# Editing a nanobody against LsrG

A glutamate juts from a helix of LsrG, a bacterial protein that degrades the signal autoinducer 2. With a small, nonpolar patch and more charged residues nearby, it forms the site our nanobody faces.

Target sequence: MFVVIANIQVKPECVDAFRAACAENSRNSIQEPGCLRFDVLQQHDDPTKFALFEIYRQPEDFAAHKETAHYAVWAEQAAAMQAGPRSSAKFRKLYPEDGQP

Starting nanobody: QVQLQESGGGLVQPGGSLRLSCAASGSISSLYVIGWYRQVPGKERELVATILRNGDTWFADSARGRFTISRGNAKNTVYLQMNNLKPEDTAVYYCWSAESPDTEDRTWGQGTQVTVSS

A model of the two together, with the target as the first chain:
Amino acid sequence: MFVVIANIQVKPECVDAFRAACAENSRNSIQEPGCLRFDVLQQHDDPTKFALFEIYRQPEDFAAHKETAHYAVWAEQAAAMQAGPRSSAKFRKLYPEDGQP
Amino acid sequence: QVQLQESGGGLVQPGGSLRLSCAASGSISSLYVIGWYRQVPGKERELVATILRNGDTWFADSARGRFTISRGNAKNTVYLQMNNLKPEDTAVYYCWSAESPDTEDRTWGQGTQVTVSS
Repeated sequence: MFVVIANIQVKPECVDAFRAACAENSRNSIQEPGCLRFDVLQQHDDPTKFALFEIYRQPEDFAAHKETAHYAVWAEQAAAMQAGPRSSAKFRKLYPEDGQP
Repeated sequence: QVQLQESGGGLVQPGGSLRLSCAASGSISSLYVIGWYRQVPGKERELVATILRNGDTWFADSARGRFTISRGNAKNTVYLQMNNLKPEDTAVYYCWSAESPDTEDRTWGQGTQVTVSS
């Protein structure tokens, strides 16, 4: 399994709009055949900080995710709302093994 | 690199239609995404519509059901068909594109004025 974790901080006035943009992106992303999980996380002690926890079957499925309309729109909306550069990292899932995301 | 030029703006009555064109100086088939922003002076720009290289489209809620977007690959042109226009659609419409999902670089056109008179 191929895991992507993205970290985004948004401008305080954009928190609600960013949550809405992420909800739409997550709703559509989980319908992609190669997307197994798309969690939108808000930091408990700082509502301006978000993390996206994404699981794909293979790296090619993450590339396919970027070819979707819901990704392209989210990326444009997020760029306008970010308080600074977002970061992401890619991981191989080690544990737990099959049957648990 | 690729240059974009908008046309088709103008004055129209409410309920009318306009077709905006975005002509590219090169092949549009290689561009990751092409889309339209609009801006009312003194306000932030609004993303209105996009079309990806695979043909998938997106529209803002304010435009959905009234606007369509299409590619004319033989003419290297993207079209925005705007129907049932309303006074709140009055803005400068900008065409823009990106070459890759991994770049922040954008190419912009000069803009075309759309005015919907009440």

Numbering runs sequentially along each chain, with no antibody scheme. Every structure and outcome here is a computed prediction, not a lab measurement.

That glutamate is the target's E76, initially met by the binder's Y37, L47, W96 and R106. Elsewhere, the binder's loops reach the target's K66, E67 and the patch of A69, A72 and V73. Each candidate edits the best design so far, called the reference, and is compared with it.

## W to Y at position 58, T to D at position 103

Are these edits positive, negative or null for affinity?

Result: Negative, by prediction.

The binder's W58, in CDR2, rests against the target's V73, while T103 in CDR3 has no lasting contact. The candidate cannot be placed reliably. A smaller ring may cover the valine less well, but the added charge could also be responsible.

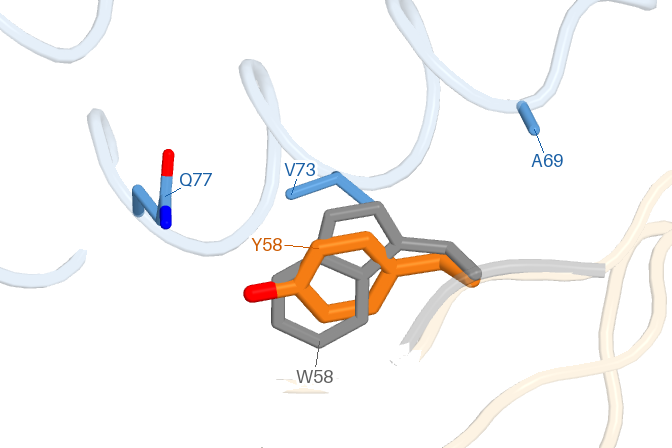
W to Y at position 58, overlaid on the reference pose near A69, V73 and Q77, with the old side chain gray, the new one orange and target residues blue. The close-ups each come from a single predicted structure, whose polar contacts are dashed; the text follows the consensus of the predictions, so the two can differ.

## Y to I at position 32

Is this variant worth pursuing for binding?

Result: No, it is predicted to bind far worse.

In CDR1, Y32 hydrogen-bonds to the backbone of the target's K66 and lies against E67 and A72. Isoleucine has neither ring nor hydroxyl, which may explain why no dependable pose emerges.

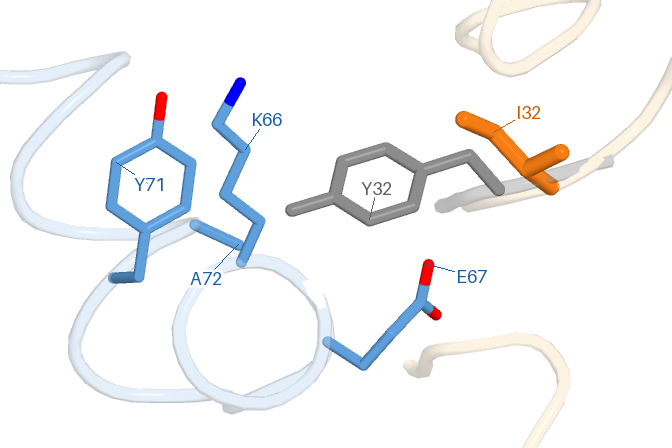
Y to I at position 32, overlaid on the reference pose near K66, E67, Y71 and A72.

## R to T at position 53

If we make this edit, do we lose affinity?

Result: Yes, predicted affinity falls sharply.

R53 in CDR2 forms a salt bridge with the target's E67. Short, neutral threonine cannot reproduce that pairing, and the candidate's placement becomes uncertain.

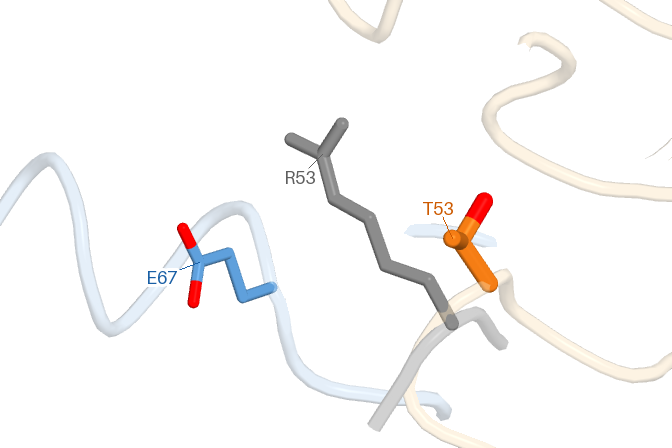
R to T at position 53, beside the target's E67.

## A to K at position 98, P to N at position 101

True or false: these edits make the nanobody a weaker binder.

Result: False, it is modelled as much stronger, and becomes the reference.

Both positions lie in CDR3. Where A98 had no stable contact, K98 forms a salt bridge with the target's E76. N101 keeps proline's packing against K66 and adds a hydrogen bond to E67. The binder's E104 also gains a salt bridge with the target's R86, while D102 loses its bridge to K66. This candidate alone cannot divide the credit.

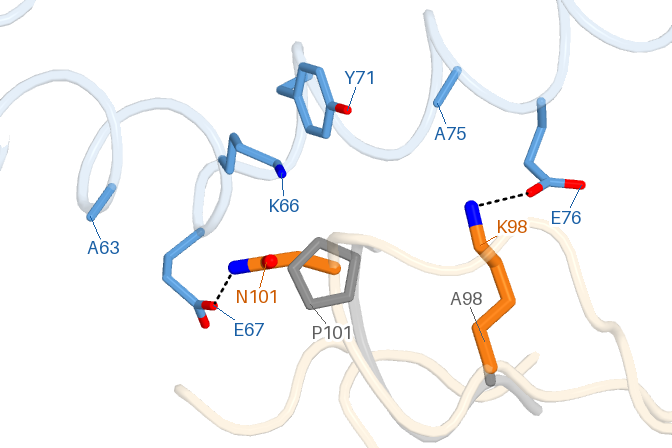
A to K at position 98 and P to N at position 101, near the target's K66, E67 and E76.

## T to L at position 50

How should we rate this edit: positive, negative or null?

Result: Positive for predicted affinity, so L50 joins the reference.

T50 in CDR2 only grazes the target's V73. Leucine settles against A72, which the binder's Y32 and L52 stop contacting. A larger nonpolar side chain probably suits this water-avoiding patch better.

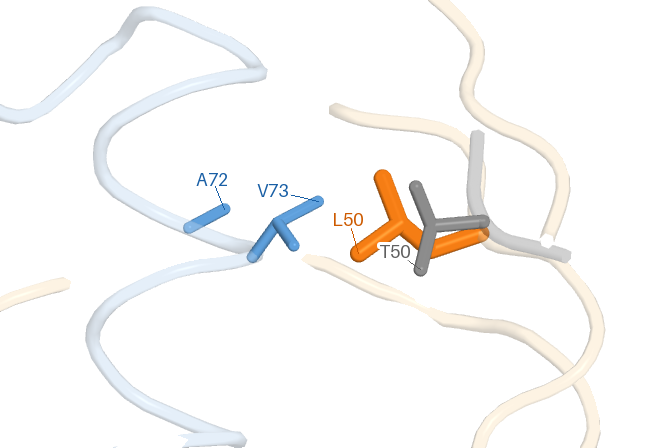
T to L at position 50, beside the target's A72 and V73.

## L to F at position 50

Does this variant merit pursuing for binding?

Result: Yes, it is expected to bind better, and F50 is carried forward.

Leucine packs against the target's A72, whereas phenylalanine spans A69, A72 and V73. Alanines leave a shallow surface, which a broad ring seems well shaped to cover.

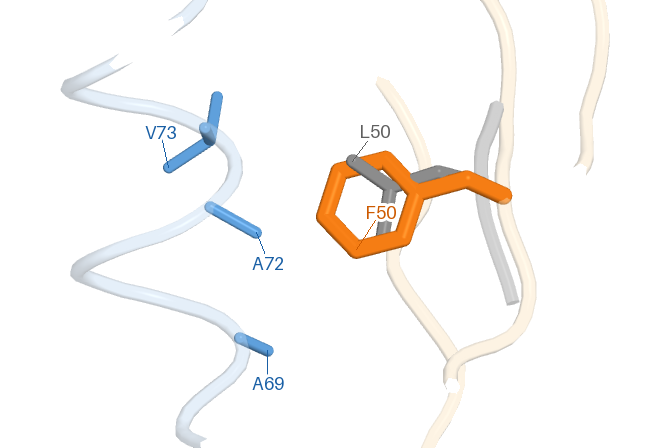
L to F at position 50, facing the target's A69, A72 and V73.

## R to Y at position 53

Does this edit cost us affinity?

Result: Yes, computed affinity drops steeply.

Tyrosine still hydrogen-bonds to the target's E67 and leans on it, but the salt bridge is gone, as is the binder's Y32 packing on E67. With both neutral replacements faring poorly, positive charge looks important here.

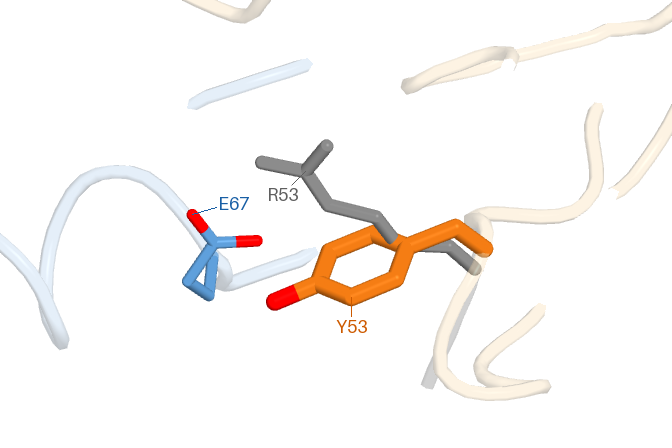
R to Y at position 53, beside the target's E67.

## R to F at position 106

True or false: this edit weakens binding.

Result: True, predicted binding is weaker.

R106 in CDR3 makes a salt bridge with the target's E76, whereas phenylalanine finds no lasting contact. The glutamate apparently benefits from arginine even with the binder's K98 present.

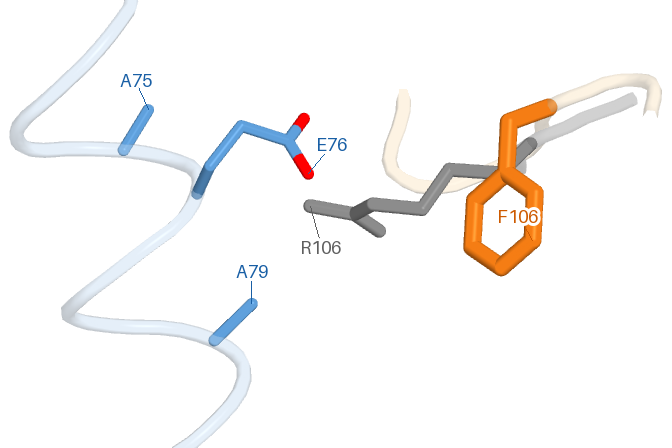
R to F at position 106, near the target's A75, E76 and A79.

## L to N at position 52, K to Y at position 98

Is this pair positive, negative or null for affinity?

Result: Strongly negative, according to the prediction.

The binder's L52 covers the target's T68 and A69, and K98 pairs with E76. The edits put a polar group at a nonpolar contact and remove a charge. No trustworthy pose results, and either edit could be the cause.

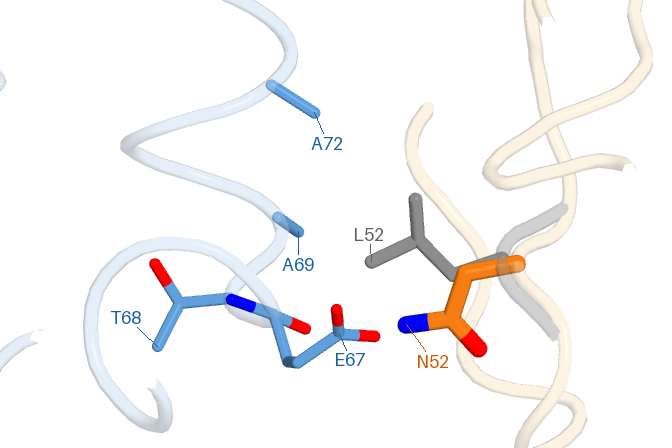
L to N at position 52, overlaid on the reference pose near E67, T68, A69 and A72.

## N to P at position 101

Is restoring proline worthwhile for binding?

Result: Not for binding, which is predicted to be about the same. The reference keeps N101.

Proline still packs against the target's K66. The hydrogen bond to E67 disappears, but the binder's D102 regains its salt bridge with K66, perhaps in compensation. This suggests that K98 supplied most of the earlier paired gain.

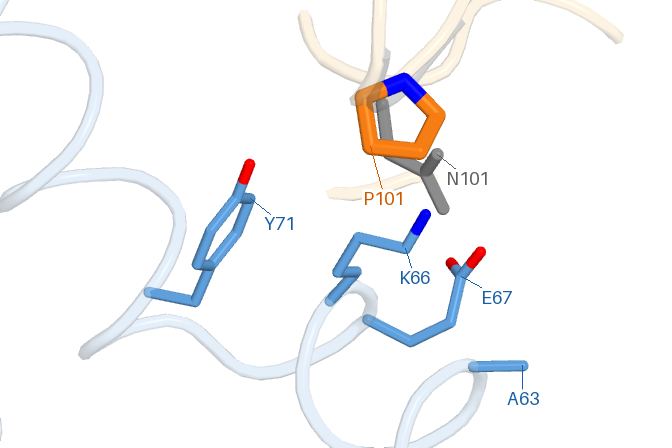
N to P at position 101, near the target's K66, E67 and Y71.

## F to R at position 50, E to L at position 104

If we make both edits, do we lose affinity?

Result: Yes, modelled affinity falls a long way.

Arginine puts a charge where F50 covers the target's nonpolar patch, and leucine cannot make E104's salt bridge with the target's R86. Either could explain why the candidate has no reliable placement.

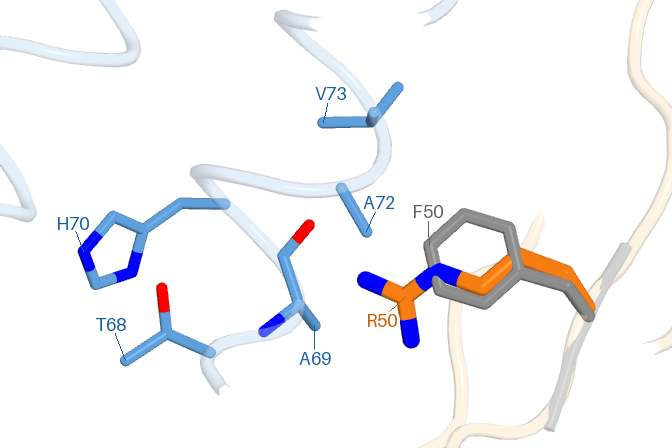
F to R at position 50, overlaid on the reference pose near A69, A72 and V73.

## W to K at position 96, N to Y at position 101

True or false: this pair makes a weaker binder.

Result: True, it is predicted to be far weaker.

In CDR3, W96 lies against the target's E76, and N101 contacts K66 and E67. The candidate's pose is uncertain. Lysine might seem suited to a glutamate, but it gives up tryptophan's broad surface, and the bulky tyrosine may bring its own problems.

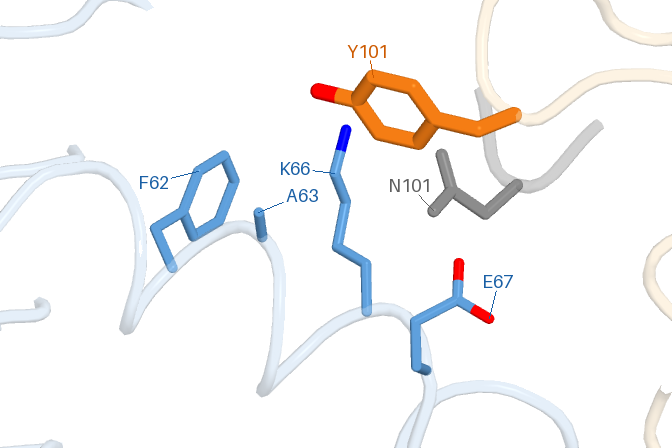
N to Y at position 101, overlaid on the reference pose near F62, A63, K66 and E67.

## D to W at position 102

Would you rate this edit positive, negative or null?

Result: Negative for computed affinity.

The binder's D102 only brushes the target's K66, and tryptophan makes no persistent contact. So small a change in contacts does not explain the loss, though a negative charge near the lysine may help.

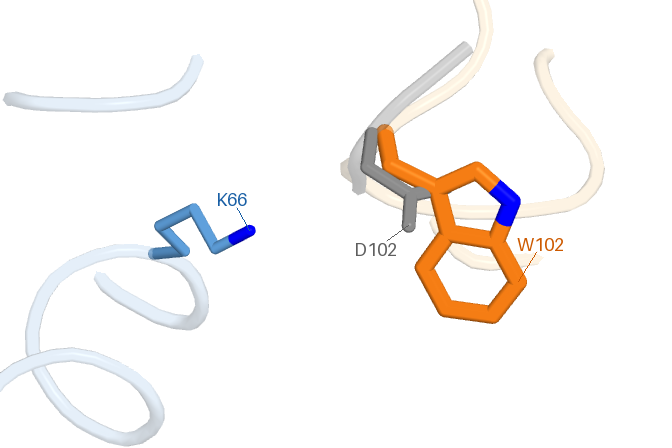
D to W at position 102, near the target's K66.

## W to M at position 96, K to N at position 98

Is this variant worth taking further for binding?

Result: No, it is expected to bind much worse.

Methionine just skims the target's E76, where tryptophan packed, and asparagine loses lysine's salt bridge to it. The binder's L52 gains contact with A72, and N101 and D102 form new bonds with K66. These apparently cannot offset the combined loss at E76.

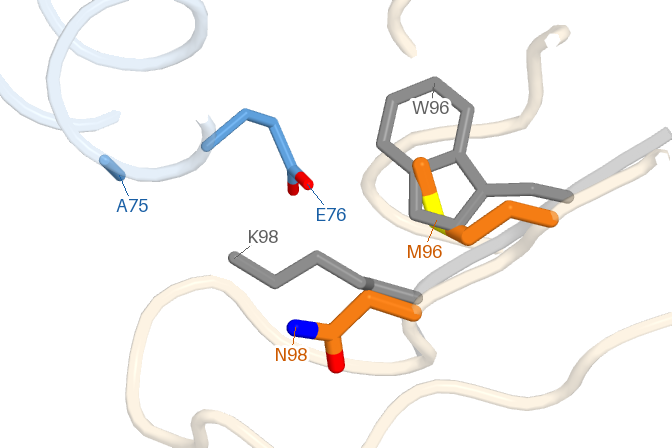
W to M at position 96 and K to N at position 98, beside the target's A75 and E76.

## L to M at position 52

Do we give up affinity with this edit?

Result: No, predicted affinity is roughly kept, and the reference stands.

Leucine contacts the target's T68 and A69. Methionine shifts to E67, A69 and A72, and the binder's Y32 regains A72. Either nonpolar side chain seems to serve at this edge of the patch.

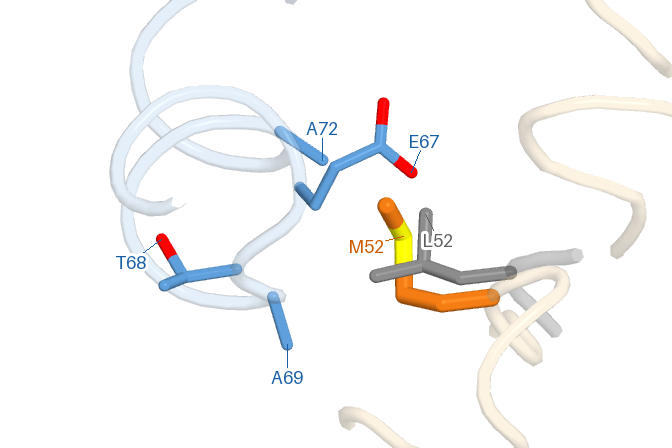
L to M at position 52, near the target's E67, T68, A69 and A72.

## T to V at position 57

True or false: this edit weakens the binder.

Result: False; modelled binding barely shifts, and T57 stays.

Both side chains at this CDR2 position make only glancing contact with the target's A69. Exchanging a hydroxyl for a methyl probably matters little so far out.

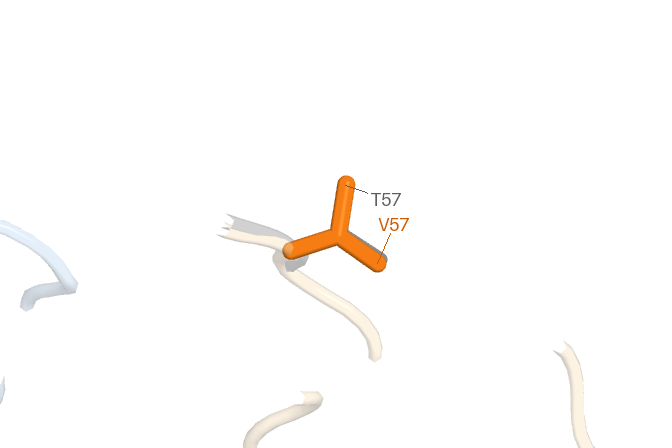
T to V at position 57, with no target residue close enough to draw.

## F to D at position 50, R to Y at position 106

Do these edits rate as positive, negative or null?

Result: Very negative for predicted affinity.

Aspartate replaces the ring covering the target's A69, A72 and V73 with a small charged group, while tyrosine removes R106's charge beside E76. No convincing pose is found, and both edits may contribute.

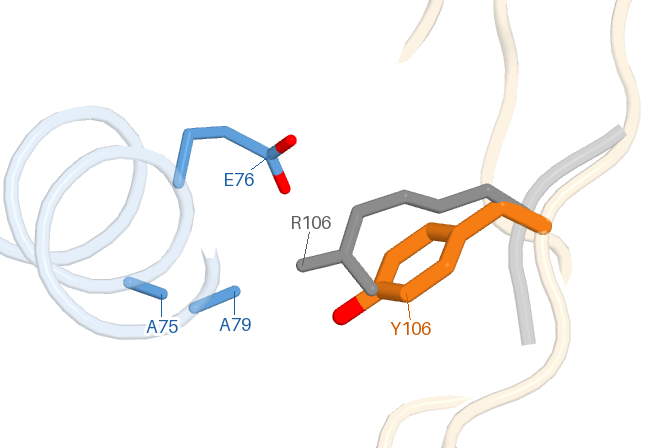
R to Y at position 106, overlaid on the reference pose near A75, E76 and A79.

## Y to F at position 32, N to G at position 101

Is this pair worth pursuing for binding?

Result: No, it is predicted to bind far worse.

F32 packs against the target's K66, E67 and A72 but lacks tyrosine's hydrogen bond to the K66 backbone. G101 trades asparagine's contacts for a backbone hydrogen bond to the target's Y71. The binder's D102 engages K66, while N54 loses its bond to the E67 backbone. The missing hydroxyl or a floppier CDR3 could be responsible.

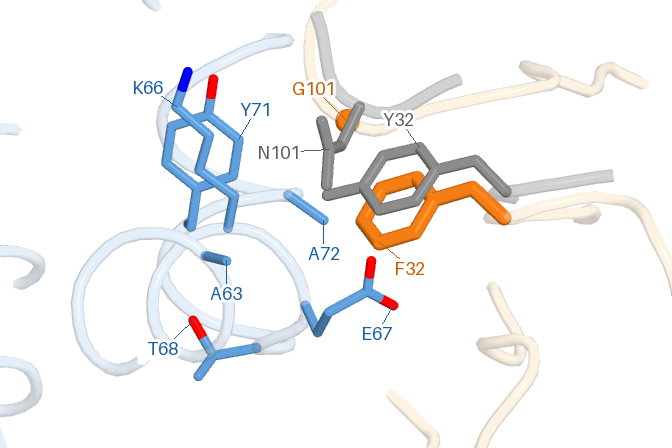
Y to F at position 32 and N to G at position 101, near the target's K66, E67, Y71 and A72.

## What LsrG wants from a binder

The best design carries F50, K98 and N101. It has a confidently modelled interface and is predicted to bind far better than the start.

Final nanobody: QVQLQESGGGLVQPGGSLRLSCAASGSISSLYVIGWYRQVPGKERELVAFILRNGDTWFADSARGRFTISRGNAKNTVYLQMNNLKPEDTAVYYCWSKESNDTEDRTWGQGTQVTVSS

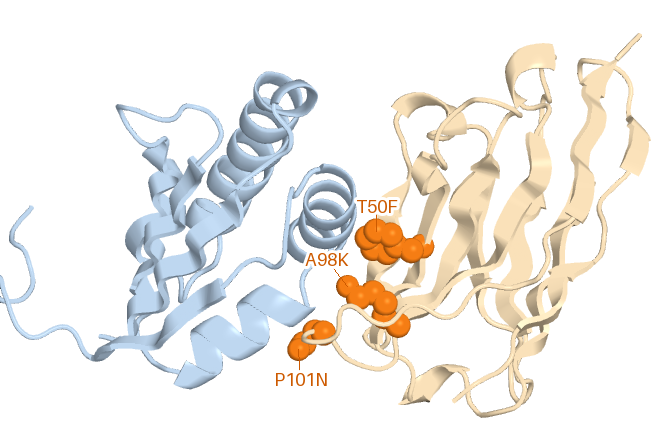
The final complex, with the target pale blue, the binder pale orange and the side chains that differ from the start as orange spheres.

Around the target's E76, the predictions favor positive charges at binder positions 98 and 106, alongside W96 and the framework's Y37 and L47. Over the target's A69, A72 and V73, they favor a broad nonpolar ring at position 50, flanked by W58 and by leucine or methionine at 52.

At the target's K66 and E67, they favor the binder's Y32 and R53, with N54 bonding to the backbone. The binder's E104 pairs with the target's R86, though its contribution is not tested alone. Position 101 accepts asparagine or proline, and 57 threonine or valine.

The predictions argue against neutralizing the binder's positive charges beside either glutamate, replacing Y32 with isoleucine, or putting tryptophan at 102. On the weaker evidence of paired edits, they also discourage charge at position 50 and the loss of W96.